Target, a darcynin family protein from Streptomyces: MKYGIFIGYTFTPAWLAKSWEERERFQQEHLAPIFEKYADRLSVQQYDAEAFSASPTDFAFIETEDLRAYYFFIEELRDTALFAEGLARIDVIHVGLADGYRHFAKEVLDADDSR

Starting design, a 94-residue minibinder: SAVEAFLESEEGRALLEDIKRGFDLASLVAAEDGADLSALLKDAFRRRMDTIARRFERAQGGNASEEELAALRRRVREAARSQMTPEQREAFES

Here is the predicted structure of the unmutated complex.
């Protein structure tokens, strides 16, 4: 069973005040190891959204069949200074099931009964 | 009070919303994997309470009293309980 997870998040002024080199070092030292640890179980795509909205400034889409791996991944990220010290904030998380309507239709809807 | 001012701030509201997200994720994991919902909820709360306490102390310039920290923990626990579904609350308080 495959999950899709949408995360909208916003970098705060504290993060934006950091230099390019400081941000790159933070990402390499504290974030990259977490992404690598779960790379074989989570597909993560990140999108820059600030040209289109003030909040979120970014979003990520995660696909996985392993919800427990997502749990550990997001909890480890929350424990980094990025979220624990408020350099970014999570605006919204949505979790969905791939092809959920098709599974529902097979189990409860048949050809002679539809809404 | 300093506790109420903090929790009503943009920072405090975001931290309280993060508690709800932790509870919802715990419920999804328990439903999928048969994991212990009570343990997951308690862990999710503990982790977030620790973060909130550190952020409150920082907001107070390191001058938070024991009484203020105790009040913060009571207030956050109360807020967390109000955010729970009946199923979550029963498991969290069992």
């Amino acid at each position: 069973m495959k999950y899709g997870i949408f995360i909208g998040y916003t970098f705060t002024p504290a993060w934006l005040a950091k230099s390019w080199e400081e941000r790159e070092r933070f990402q390499q030292e504290h974030l990259a190891p977490i992404f690598e640890k779960y790379a074989d179980r989570l597909s993560v795509q990140q999108y820059d959204a600030e040209a289109f909205s003030a909040s979120p400034t970014d979003f990520a889409f995660i696909e996985t069949e392993d919800l427990r791996a997502y749990y550990f991944f997001i909890e480890e990220l929350r424990d980094t200074a990025l979220f624990a010290e408020g350099l970014a904030r999570i605006d919204v998380i949505h979790v969905g099931l791939a092809d959920g309507y098709r599974h529902f239709a097979k189990e409860v809807l048949d050809a002679d009964d539809s809404r | 009070s300093a506790v109420e001012a903090f929790l009503e701030s943009e920072e405090g509201r975001a931290l309280l919303e993060d508690i709800k997200r932790g509870f919802d994720l715990a419920s999804l994991v328990a439903a999928e994997d048969g994991a212990d919902l009570s343990a997951l909820l308690k862990d999710a709360f503990r982790r977030r309470m620790d973060t909130i306490a550190r952020r409150f102390e920082r907001a107070q310039g390191g001058n938070a009293s024991e009484e203020e920290l105790a009040a913060l923990r009571r207030r956050v626990r109360e807020a967390a309980r109000s955010q729970m579904t009946p199923e979550q609350r029963e498991a969290f308080e069992s």

The site on the target combines a largely hydrophobic patch (Y3, L67, Y70, Y71, I90, I93, V95) with charged residues (R68, E75, R78, D79, E85, R89). The binder covers it with helices 2 and 3. Every structure and binding effect here is predicted by computer, with nothing measured at the bench. Each step makes one or two swaps in the baseline, the best binder so far.

## Step 1: G22S

After G22S, does the binder hold the target more or less avidly?

Result: Apparently neither; predicted binding is about unchanged, so the baseline stays. On helix 2, serine adds hydrogen bonds to target E75 and R78, but binder L28 loses target V95, perhaps offsetting them.

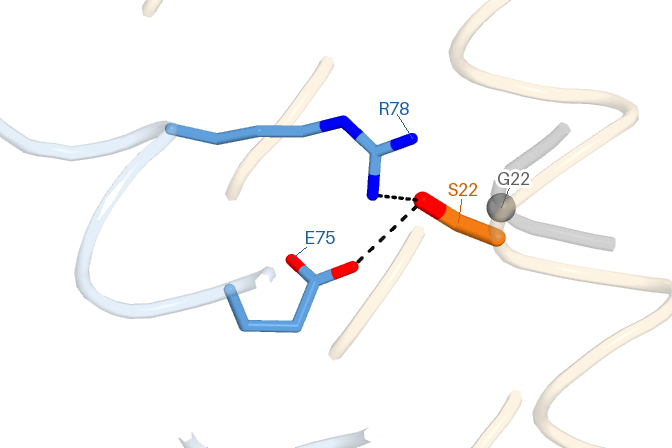
G22S, with the old residue gray, the new one orange, and target E75 and R78 blue. Throughout, dashed lines are the polar contacts of just the one model drawn; the discussion ignores those that don't recur across predictions.

## Step 2: D43W, R55F

Do D43W and R55F on helix 3 improve binding?

Result: No, predicted binding is worse. W43 trades a hydrogen bond to target Y71 for packing against Y71, F72 and E75, while F55 spreads from target E85 to A84 and G86. Rings may suit these partly acidic surroundings poorly.

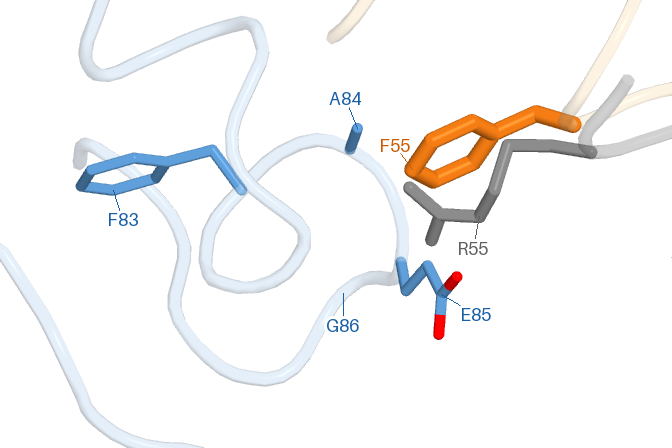
R55F beside target A84, E85 and G86.

## Step 3: E10R, L40Y

Judge E10R with L40Y: does binding drop?

Result: No, it holds roughly steady in the model, and neither swap is kept. Y40 adds a hydrogen bond to target R68, while R10 brings positive charge near target R89. The effects may cancel.

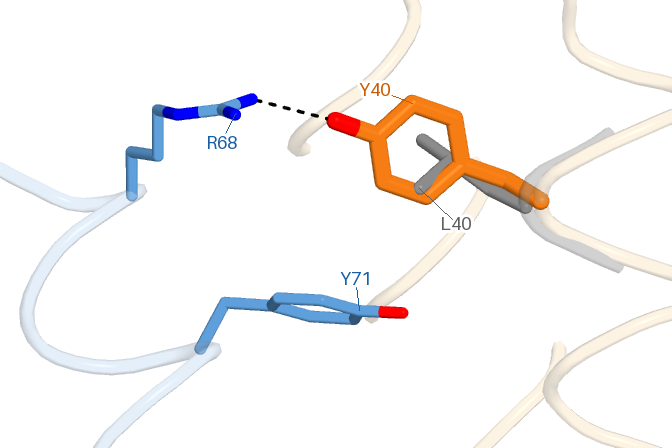
L40Y beside target R68 and Y71.

## Step 4: R55E

After R55E, is binding tighter or looser?

Result: Far looser, the prediction suggests, with no reliable placement of the binder. R55 lies against target E85, which would probably repel a glutamate.

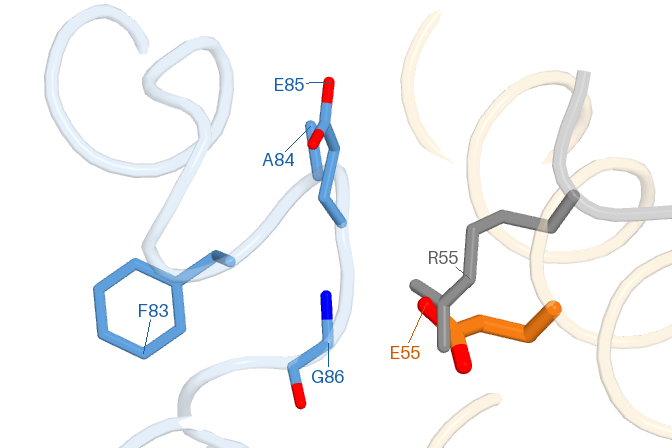
R55E near target F83 through G86.

## Step 5: E32D, R54K

Do E32D and R54K make the binder bind better?

Result: Yes, predicted binding goes up, and both join the baseline. E32 merely rests on target Y3; the shorter D32 also hydrogen-bonds to it and touches target L67. Position 54 gives up a faint contact with target A84. The shares of the two swaps cannot be separated.

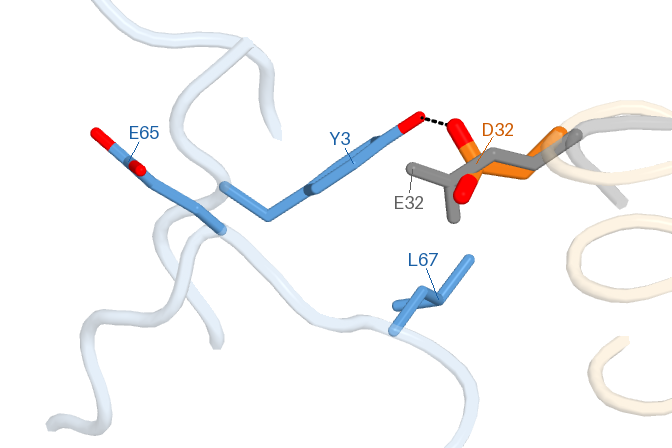
E32D with target Y3, E65 and L67.

## Step 6: L25I, D32E

Consider L25I with D32E: does binding fall?

Result: Yes, predicted binding falls sharply. I25 keeps target Y70 and Y71 and adds L67, but E32 forfeits the hydrogen bond to target Y3, and binder D43 its bond to target Y71. Isoleucine's branching near the backbone, the longer acid, or both may disturb the fit.

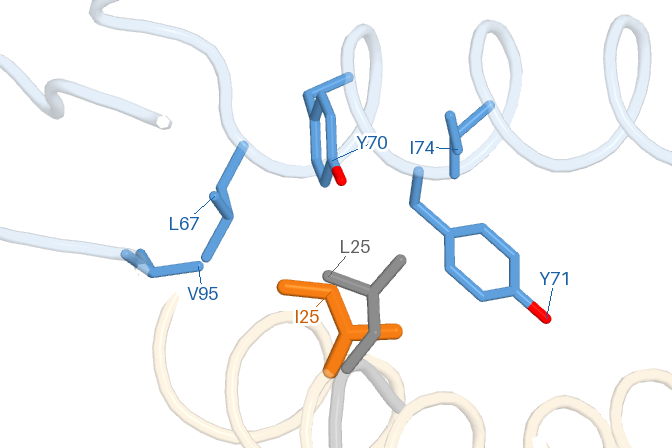
L25I among target L67, Y70 and Y71.

## Step 7: L25Y, D33G

With L25Y and D33G, is the target bound more or less avidly?

Result: Much less, by prediction, and no dependable complex emerges. Tyrosine may crowd leucine's place against target Y70 and Y71. Glycine cannot keep D33's salt bridge to target R68 and may loosen helix 2.

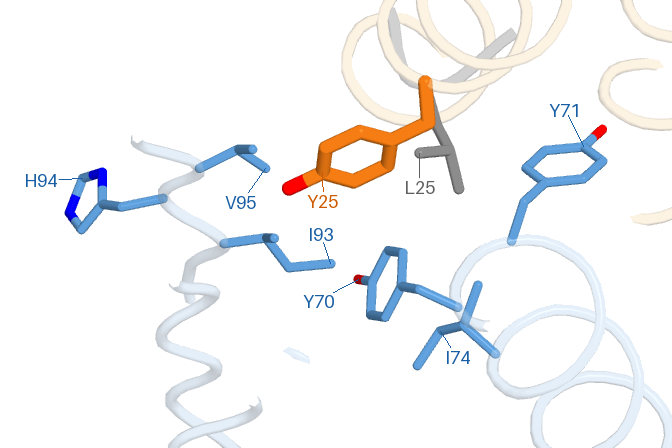
L25Y near target Y70, Y71 and I74.

## Step 8: R21F, D32E

Does pairing R21F with D32E strengthen binding?

Result: No, computed binding is far worse, and the binder's position is uncertain. Phenylalanine cannot make arginine's hydrogen bonds to the backbone of target I90 and D91, and E32 may again miss the bond to target Y3. Either could be responsible.

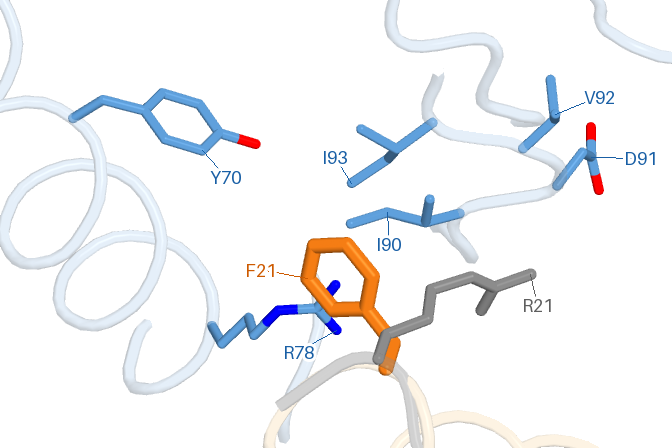
R21F near target I90 through I93.

## Step 9: R21W, G22S

Judge R21W with G22S: does binding drop?

Result: No, predicted binding climbs, and both are carried forward. W21 replaces arginine's backbone hydrogen bonds with broader packing along the target strand from I90 to I93. S22 only grazes target E75 and R78. Since G22S alone changes little in step 1, the broad tryptophan ring is the likelier contributor.

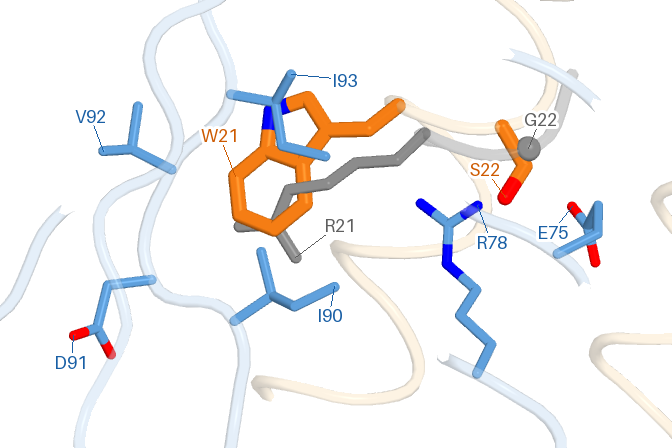
R21W and G22S with target E75, R78 and I90 through I93.

## Step 10: L25W

After L25W, is binding stronger or weaker?

Result: Far weaker in the model, which cannot place the binder reliably. Leucine nestles against target L67, Y70 and Y71, a space probably too tight for tryptophan.

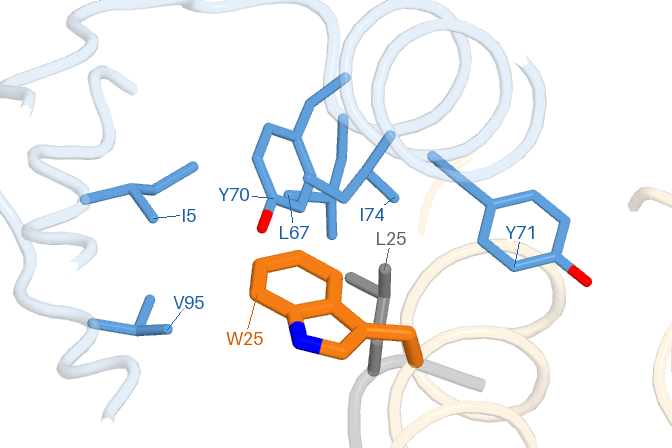
L25W among target L67, Y70 and Y71.

## Step 11: R47N, R48N

Do R47N and R48N help the binder bind?

Result: No, predicted binding is much worse, with no trustworthy arrangement. Binder R47 and R48 form salt bridges to target D79 and E75, respectively. Short, neutral asparagines cannot replace these, which plausibly unmoors helix 3.

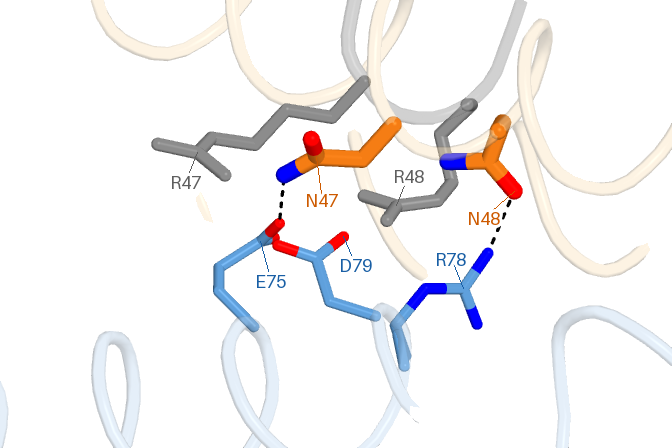
R47N and R48N near target E75, R78 and D79.

## Step 12: W21G, R55W

Take W21G with R55W: does binding decline?

Result: Yes, predicted binding declines. W55 leaves target A84 and E85 for T12, G86, A88, R89 and a hydrogen bond to the F83 backbone. Glycine, however, surrenders all of W21's strand packing, a loss that may outweigh the new contacts.

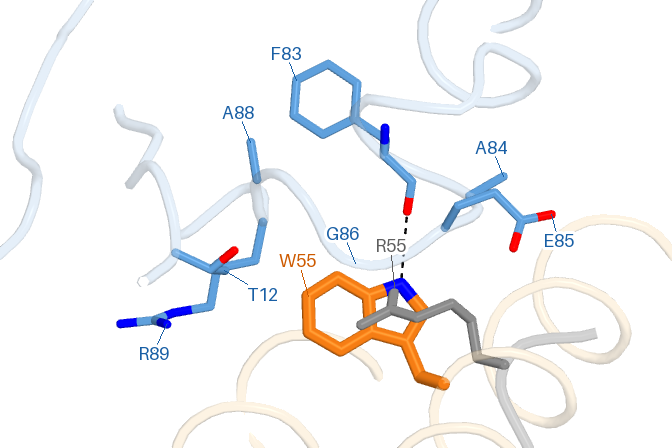
R55W with target T12, F83, G86, A88 and R89.

## Step 13: D32F, R48K

After D32F and R48K, does the binder hold on more or less tightly?

Result: Far less, by prediction, and the geometry is unsettled. Phenylalanine cannot keep D32's hydrogen bond to target Y3. Lysine preserves R48's charge but lacks the flat end group that may suit target E75 and R78.

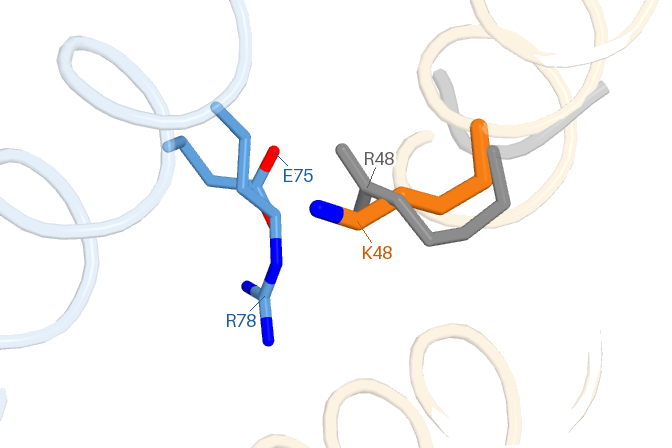
R48K overlaid on the baseline pose, with target E75 and R78.

## Step 14: L25R, R48Y

Do L25R and R48Y improve binding?

Result: No, modelled binding is far worse. R25 gains a salt bridge to target E75 but brings charge against target Y70, Y71 and I74, which is probably costly. Y48 exchanges a salt bridge for hydrogen bonds to target E75 and R78, and binder D18 loses its bridge to that arginine.

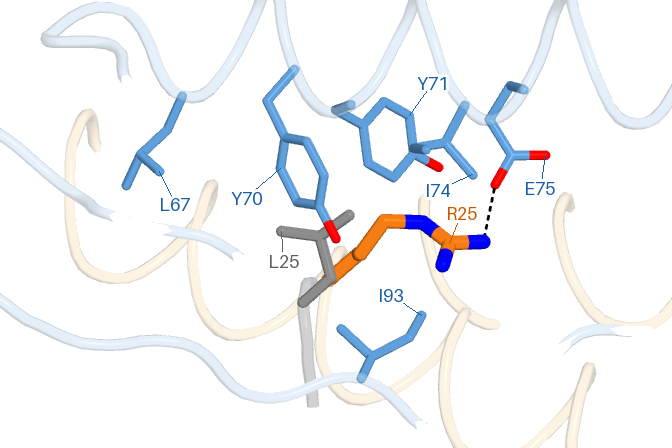
L25R among target Y70, Y71, I74 and E75.

## Step 15: D43R, A44Y

Judge D43R with A44Y: does binding drop?

Result: Yes, steeply in the prediction, which yields no convincing complex. Both original residues only brush target Y71, so lost contacts explain little; the larger replacements may not fit.

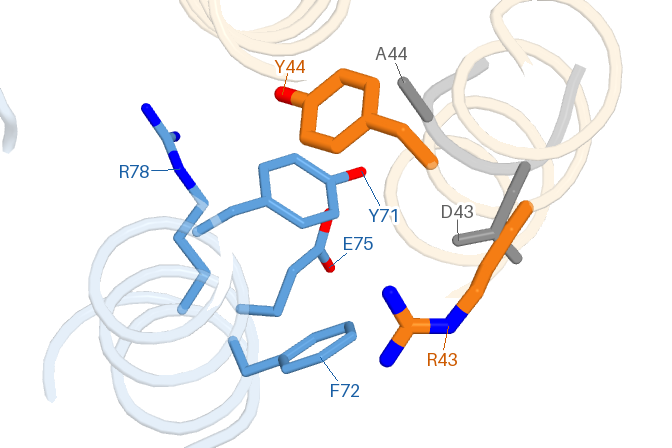
D43R and A44Y near target Y71, F72 and E75.

## Step 16: V29F

After V29F, is binding more or less avid?

Result: Much less, the model suggests, with the binder's placement in doubt. Compact valine sits against target L67 and Y71, where a phenyl ring may push helix 2 away.

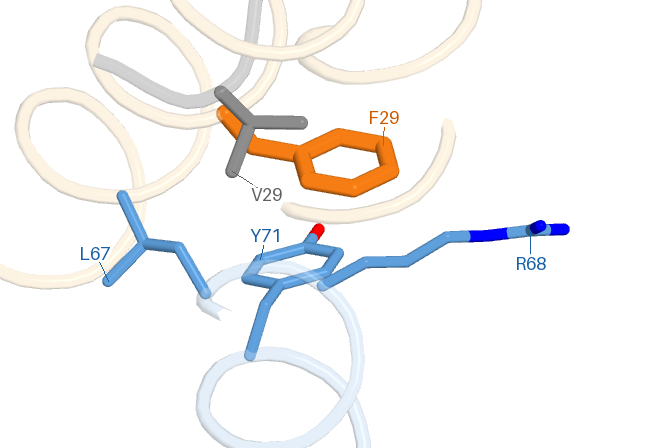
V29F beside target L67, R68 and Y71.

## Step 17: A35T

Does A35T make the binder bind better?

Result: No, predicted binding stays about the same, and the baseline keeps alanine. Threonine turns a slight touch on target R68 into a hydrogen bond, but in this loop water may be an equally good partner.

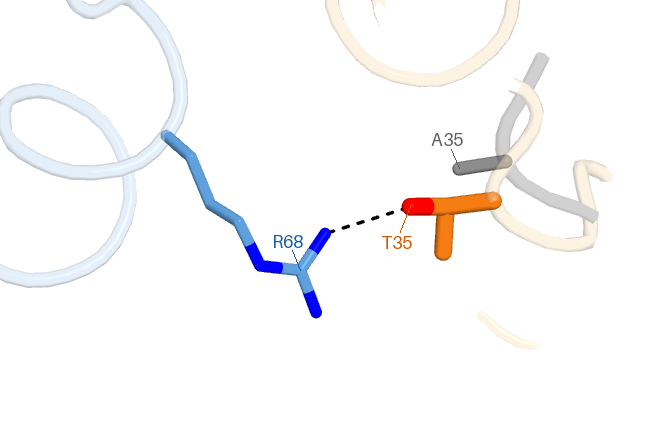
A35T beside target R68.

## Step 18: R58M

Consider R58M: does binding fall?

Result: No, predicted binding rises, and the swap enters the baseline. Methionine rests on target E85 just as arginine does, so that contact explains little. The gain may be indirect: binder K54 now forms a salt bridge with target E85, and binder R55 reaches target G86.

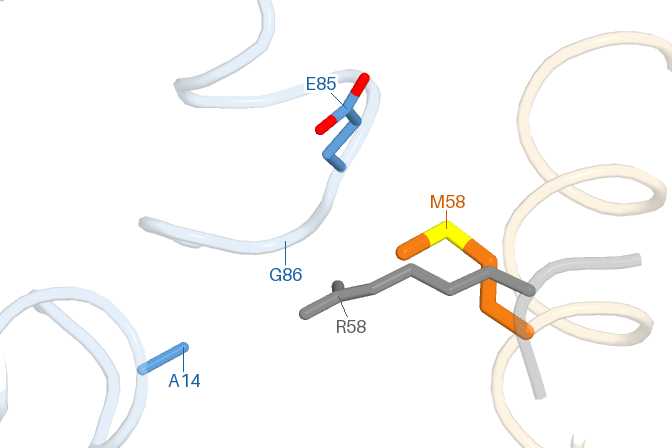
R58M with target A14, E85 and G86.

## Step 19: E10K, D32S

After E10K and D32S, is binding tighter or looser?

Result: Apparently neither; computed binding is similar, and the baseline stands. K10 replaces a salt bridge to target R89 with like charges side by side, and S32 loses the hydrogen bond to target Y3. The contacts do not explain this tolerance.

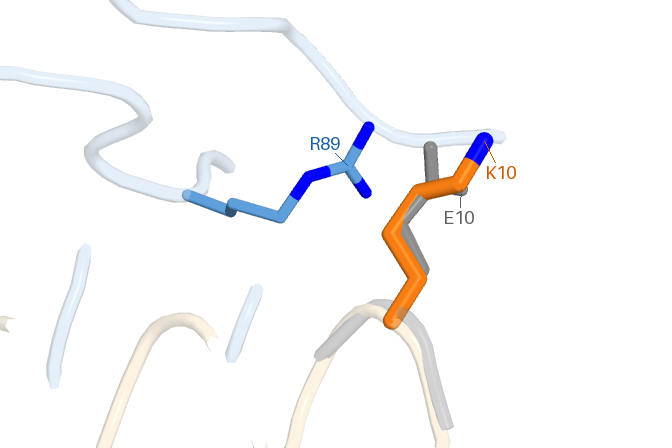
E10K beside target R89.

## What this target wants

The best design carries R21W, G22S, E32D, R54K and R58M. It is predicted to bind far better than the start, through a confidently modelled interface.

Final design: SAVEAFLESEEGRALLEDIKWSFDLASLVAADDGADLSALLKDAFRRRMDTIAKRFEMAQGGNASEEELAALRRRVREAARSQMTPEQREAFES

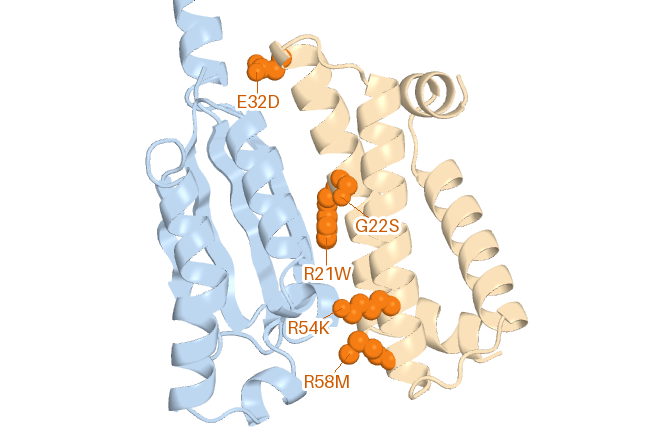
The final complex, with the target pale blue, the binder pale orange and changed side chains as orange spheres.

On binder helix 2, the predictions favor tryptophan at 21 along the target's I90 to I93 strand, with leucine at 25 and valine at 29 against target L67 and Y71. Flanking acids at 18 and 33 pair with target R78 and R68. Position 32 appears to suit a short polar residue, though its hydrogen bond seems dispensable.

On helix 3, they favor keeping arginines at 47 and 48 opposite target D79 and E75, and surrounding target E85 with lysine at 54, arginine at 55 and methionine at 58.

They argue most directly against large rings at binder positions 25 and 29 and an acid at 55. Paired swaps also cast doubt on charge at 25 and bulk at 43 and 44. An extra hydrogen bond, as at 22 or 35, is not enough by itself to raise predicted affinity.